Q: The target is an HD/PDEase domain-containing protein from Candidatus Terrybacteria, possibly just one domain of it: MFAYRLAKYGHREQQRDGGERYFEHPWRVAAFLVEELGVSDCDVIIAAFLHDLLEDSFLLTIEDVRRVFGPRVSGFVRILTKEDGEGAGYFTRIACAENEVRLIKISDRRDNLRTMGVWPADRQRRYIEETRTFVIPIAEQTTPPLAGELEELCRRTEDRLAQGPRKRRRRRR

The starting design is a 74-residue minibinder: MAVLFAFLRAALRAGVSDDPEEAQIEFYRDLRDELVELLDTGELDGPPEENAERIEALREIVARLTAFDERRRQ

Co-folded model of the target and the binder:
């Protein structure tokens, strides 16, 4: 009940404001988990929302999350938070985590793949490489239909990047 | 539940600026205001003994956000 209301509340508020907001990504991830994946676990939805918020935060900590939201939520957020220099070990940790943590990471990756068109092309290429190497295998073990969607998103973006500046059209007069 | 909605409201209000840094600063200001209001009304869900720890944590967060806002205004 609460997880569903939370995702719907955030979705409705964003629609009423009529555009993209700085915090739209966490809301889209939470909405996807609820509406498309049928997740009803409140701790999962809270962790999905908070982990992106806290990655850029310098005033809020995982200990704050533990004290306010409890150890299960803070545990999810901790696993999802990449440590400096962790590299491929990060994705190994996610692959070995609970189903719920894997679903959050897959959903987060999916949303970024859908919205990364504004990133520099080299960043998009590296993100696709990372997705295929580490995240698609996690999705295959967790929810195979999403693995297929991630691959389709990667392929679509590769095709677009291969067309680069030549894809821009000049209007005829 | 009440605390989550405070975070929710702060996040939804902070997105006016396209600048990510300004949006984060707005989030901290709005969150501070939401948490002060929550603490003033005393409308935390759950048993009183569990709320003592949460209230202490929330007060510490408010103090941190307040100090940040005061430094920015100087």

Where does it sit?

A: Its three helices cover a largely hydrophobic surface that includes target F23, W27, I46, F49, L53 and F69. Nearby lie the target's loop residues Y22 and F58 to L60, and a helix bearing D64, R67 and V68. All structures and outcomes here are unconfirmed computational predictions.

Q: Each mutant is compared with the best design so far, the incumbent. What does V16Q/F27V/L31W/I61F do to the starting design?

A: It is predicted to be severely damaging. Binder F27 rested on target F23, binder L31 on target L60 and binder I61 on target D64, while binder V16 only grazed the target. The mutant has no reliable placement, so no individual edit can be blamed.

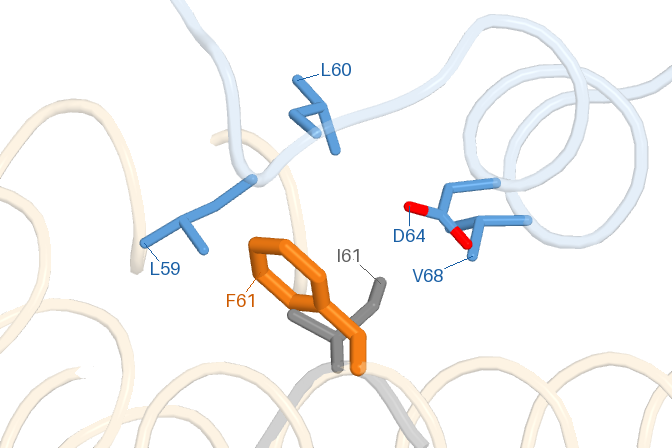
I61F beside target L59, L60, D64 and V68, with the old side chain gray, the new one orange and target residues blue. In every panel, a dashed line is a polar contact in that particular model; the description keeps to bonds found in a majority of the models.

Q: And L4W/Y28M/R54E/L58G?

A: Severe damage is predicted here too, again without a dependable pose. Binder L4 lay against target L6, I46 and F69, binder Y28 hydrogen-bonded to target S57 and the F58 backbone, and binder R54 and L58 held target V68. The edits disturb all three helices, and their effects cannot be separated.

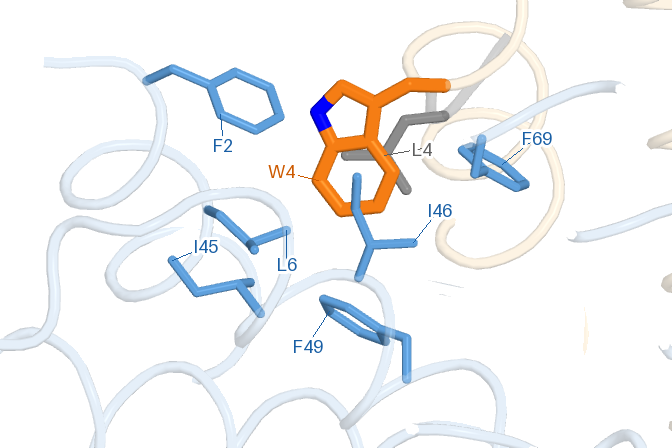
L4W with target F2, L6, I45, I46, F49 and F69.

Q: What about A11I alone?

A: It is predicted to be tolerated, with no real change. In the first helix, alanine touched target F23, and isoleucine reaches target W27 as well. The extra nonpolar contact brings no clear benefit, so the incumbent stays.

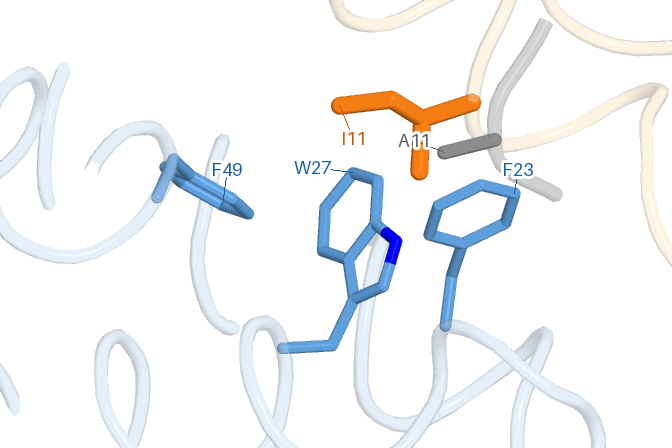
A11I with target F23, W27 and F49.

Q: How does L58Q fare?

A: The prediction is that it is damaging. Leucine in the third helix leaned on target V68, whereas glutamine finds no stable partner, and binder R54 loses its hydrogen bond to that valine's backbone. A polar amide is probably a poor neighbour for valine's methyl groups.

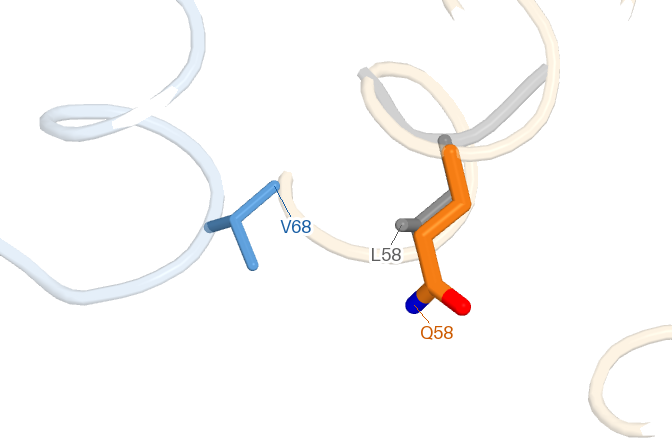
L58Q with target V68.

Q: Suppose the edits are A11I/L12I/A23D/A57N?

A: Together they are predicted to be highly damaging. Binder positions 11, 12 and 23 keep their partners, and N57 adds a hydrogen bond to the backbone of target R67. However, binder P20 leaves target Y22, and binder E53 and R54 lose their polar links to target R67 and V68. Those losses may outweigh the new bond.

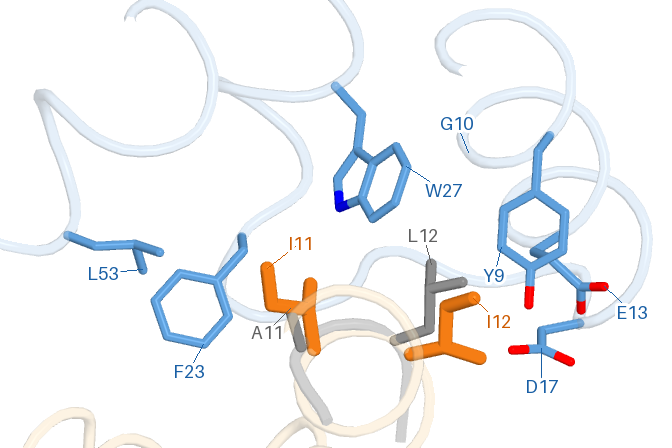
L12I and A11I with target Y9, G10, E13, D17, F23, W27 and L53.

Q: What happens with P20A?

A: This edit is predicted to be tolerated, without gain. Proline at the start of the second helix sat against target Y22, and alanine gives up that contact, which therefore seems dispensable by itself.

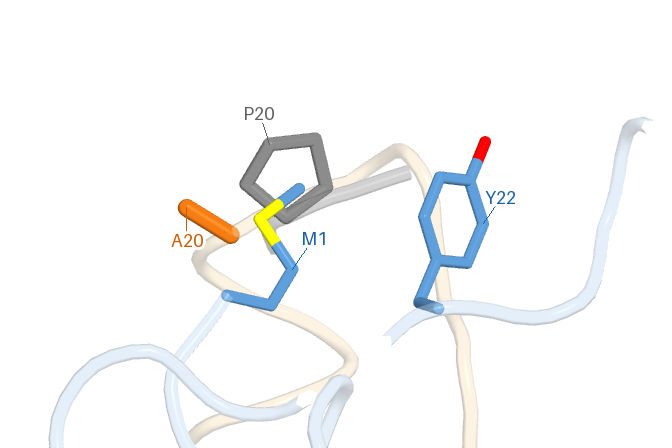
P20A with target M1 and Y22.

Q: And I61K?

A: It is predicted to be severely damaging, leaving no trustworthy pose. Isoleucine in the third helix touched target D64, which might seem to invite a positive charge. But target L59, L60 and V68 are also close, so lysine may put a charge where a compact hydrophobic group fits best.

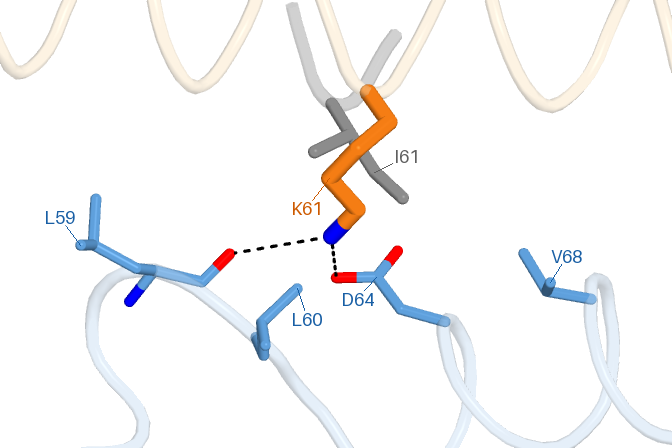
I61K with target L59, L60, D64 and V68.

Q: What does E60D do?

A: It is predicted to be tolerated and leaves the standing unchanged. The shorter acid still forms a salt bridge with target R67, although binder E53 switches from that arginine to target R66. Either acid length appears workable here.

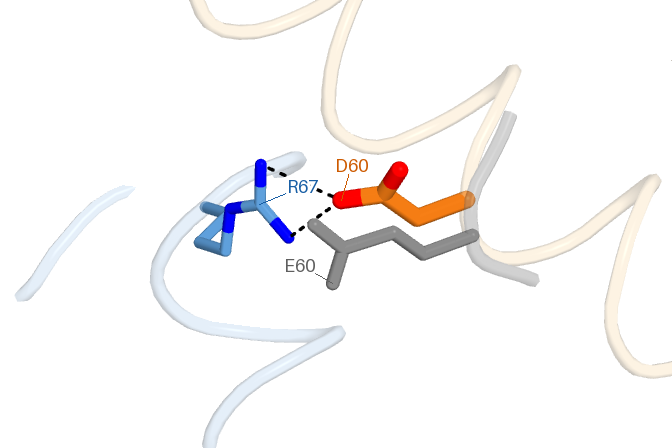
E60D with target R67.

Q: How about L4F?

A: This one is predicted to be advantageous and becomes the incumbent. Leucine contacted target L6, I46 and F69; phenylalanine keeps I46 and meets target F2 and F49 instead. Binder M1 also reaches target C42, and binder F5 reaches target F2 and R5. A broad ring plausibly fills this aromatic patch better, though the earlier tryptophan mutant gives no support for adding further bulk.

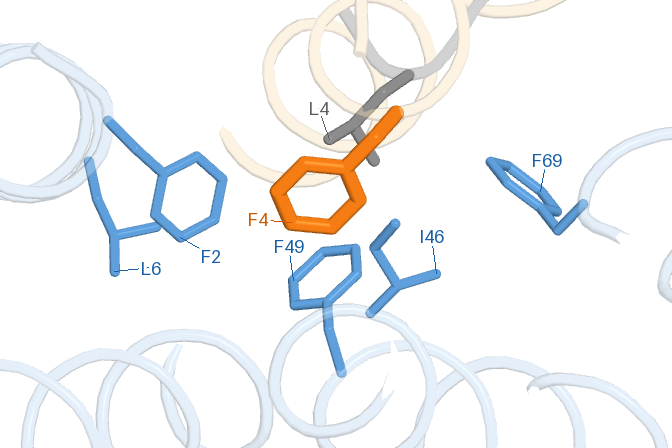
L4F with target F2, L6, I46, F49 and F69.

Q: With F4 in place, what does A11I do?

A: Now it is predicted to be damaging. Alanine touched target F23 and F49, while isoleucine touches F23, W27 and L53. Binder F5 and R9 both lose target Y9. The larger side chain may unsettle how the first helix lies, which would make its value depend on its neighbours.

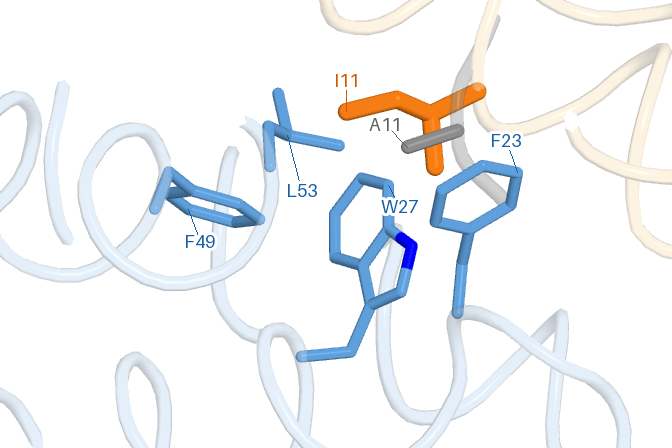
A11I with target F23, W27, F49 and L53.

Q: What of L12I/P20Y/F27I/A57D?

A: The model predicts heavy damage, and the binder shifts. Binder F27 had nestled against target F23, L53 and L60, but isoleucine only brushes L53. Position 20 leaves target Y22, and position 12 loses a backbone hydrogen bond to target R21. Binder D57 gains a salt bridge with target R67, apparently too little to offset the lost packing.

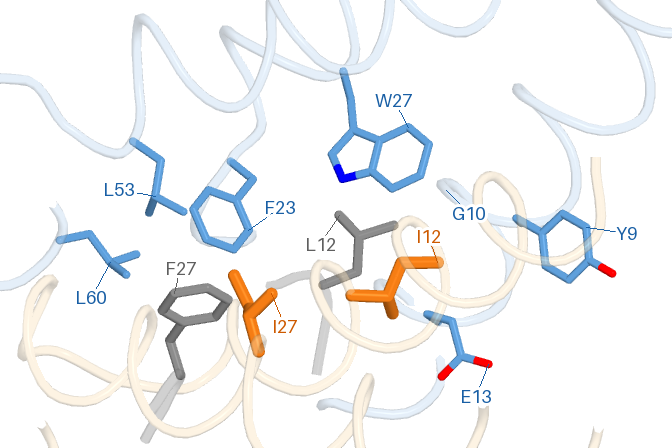
L12I and F27I with target Y9, G10, E13, F23, W27, L53 and L60.

Q: And V3L/A11I/A23S/Y28F?

A: The set is predicted to be advantageous, and this mutant takes over as incumbent in a shifted pose. Without its hydroxyl, binder position 28 gives up hydrogen bonds to the target's S57 to L59 loop and lies against target L53 and L60. Binder I11 spans target F23, W27 and F49, and binder S23 adds target F23 to its Y22 contact. Binder L3 scarcely reaches target V68, where valine had touched V68 and F69, and binder F4 moves onto target C42 and I45. The new pose may give isoleucine room, but no single edit can take the credit.

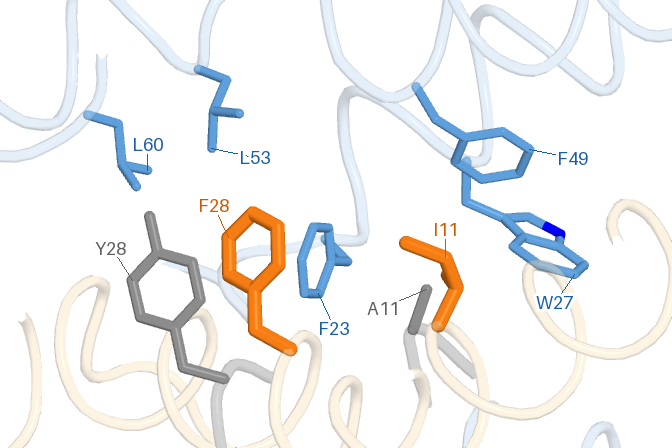
Y28F and A11I with target F23, W27, F49, L53 and L60, the old binder overlaid on the new pose.

Q: What does Q24Y do to this incumbent?

A: It is predicted to be tolerated, with no net effect. Like glutamine, tyrosine hydrogen-bonds to target Y22 and touches L53, and its ring also reaches target F23 and L60. There is room in this part of the second helix, but filling it earns nothing clear.

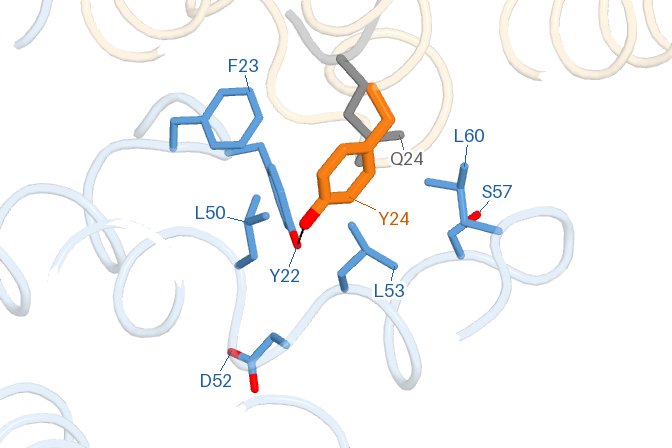
Q24Y with target Y22, F23, L50, D52, L53, S57 and L60.

Q: How does L8Q/S17A/E60D/F68W turn out?

A: It is predicted to be very damaging, and the pose moves. Binder position 8 turns polar and trades target F49 for W27, while loop position 17 loses its backbone hydrogen bond with target Y22. Binder D60 and W68 keep their predecessors' partners, but binder F4 leaves target C42 and I45. Dislodging the first helix is a plausible cause.

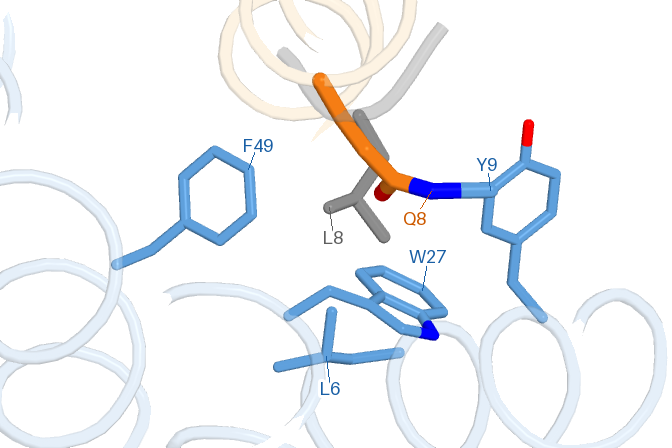
L8Q with target L6, Y9, W27 and F49, the old binder overlaid on the new pose.

Q: What about E53K?

A: The charge reversal is predicted to be tolerated, changing little. The salt bridge to target R67 disappears, and lysine finds no lasting partner. Binder E60 also pairs with that arginine, which may make E53 redundant.

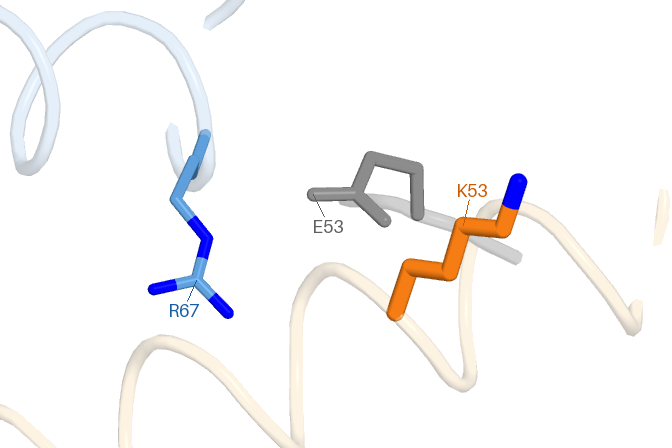
E53K with target R67.

Q: And F7I/S23K/E53T/A57Y?

A: Severe damage is the prediction, with another shift in pose. Binder F7 lay among target I46, F49, L50 and F69, and isoleucine retains only F69. Binder K23 swaps target Y22 and F23 for a salt bridge with target E24, binder T53 loses target R67, and binder Y57 stays against it. Binder I11 and A14 come off target F23. The weakened hydrophobic centre is the likely problem, though no edit is isolated.

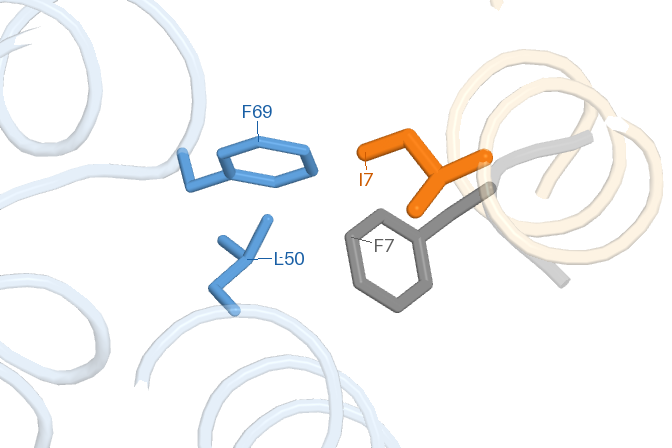
F7I with target L50 and F69, the old binder overlaid on the new pose.

Q: What happens with E53L?

A: It is predicted to be tolerated, neither helping nor hurting. Leucine also drops the salt bridge to target R67 and makes no consistent contact, reinforcing the impression that this position contributes little.

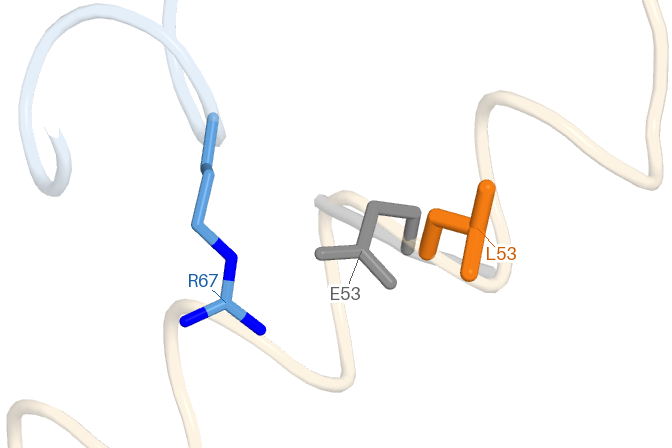
E53L with target R67.

Q: And L58H?

A: Histidine is predicted to be strongly damaging. It still touches target V68, as leucine did, but binder F28 loses target L53. The contacts do not fully explain so large a drop. As with glutamine, a polar group may sit badly in a place suited to leucine.

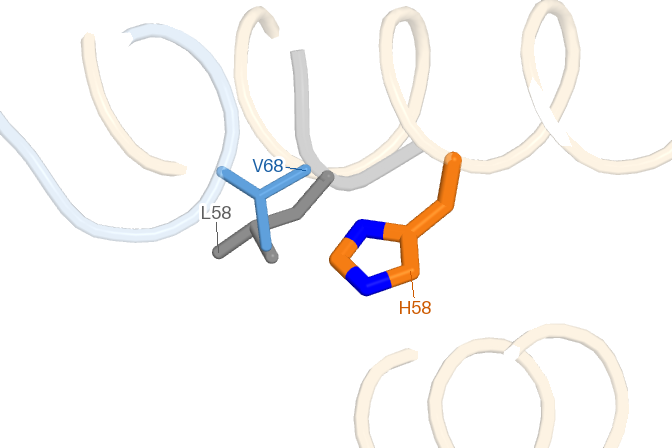
L58H with target V68.

Q: Which design is best overall?

A: The one carrying V3L/L4F/A11I/A23S/Y28F. It is predicted to be far better than the start, with a confidently modelled interface.

Its sequence is: MALFFAFLRAILRAGVSDDPEESQIEFFRDLRDELVELLDTGELDGPPEENAERIEALREIVARLTAFDERRRQ

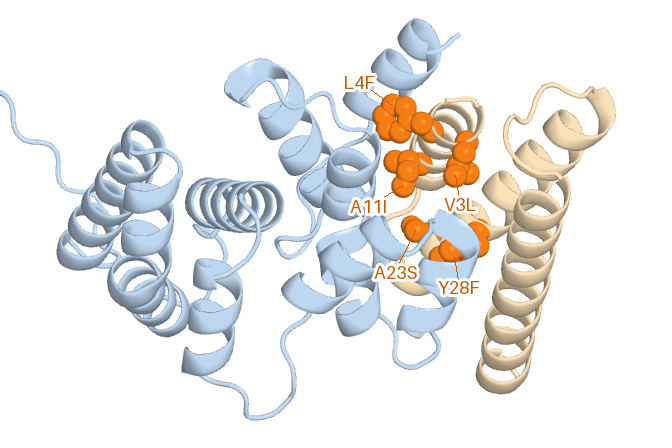
The final complex, with the target pale blue, the binder pale orange and side chains that differ from the start as orange spheres.

Q: So what does this target want from a binder?

A: The predictions favor a continuous hydrophobic face. On the binder's first helix, that means phenylalanine at 4 against target C42, I45 and I46, phenylalanine at 7 among target I46, F49, L50 and F69, and leucine at 8 on target F49. On the second, binder F27 covers target F23 and F69, and binder F28 covers target L53 and L60. On the third, they favor aliphatic residues: leucine at 58 against target V68 and isoleucine at 61 beside target D64. Single edits support binder positions 4, 58 and 61; the rest relies on contacts and combined edits. Isoleucine at binder 11 suits the final pose but is no general improvement.

The rim looks more forgiving, with binder 20, 24, 53 and 60 accepting the single substitutions tried. The predictions argue against polar side chains at binder 58, lysine at 61, and combinations that shrink the rings at 7 or 27, even when a new salt bridge comes in exchange.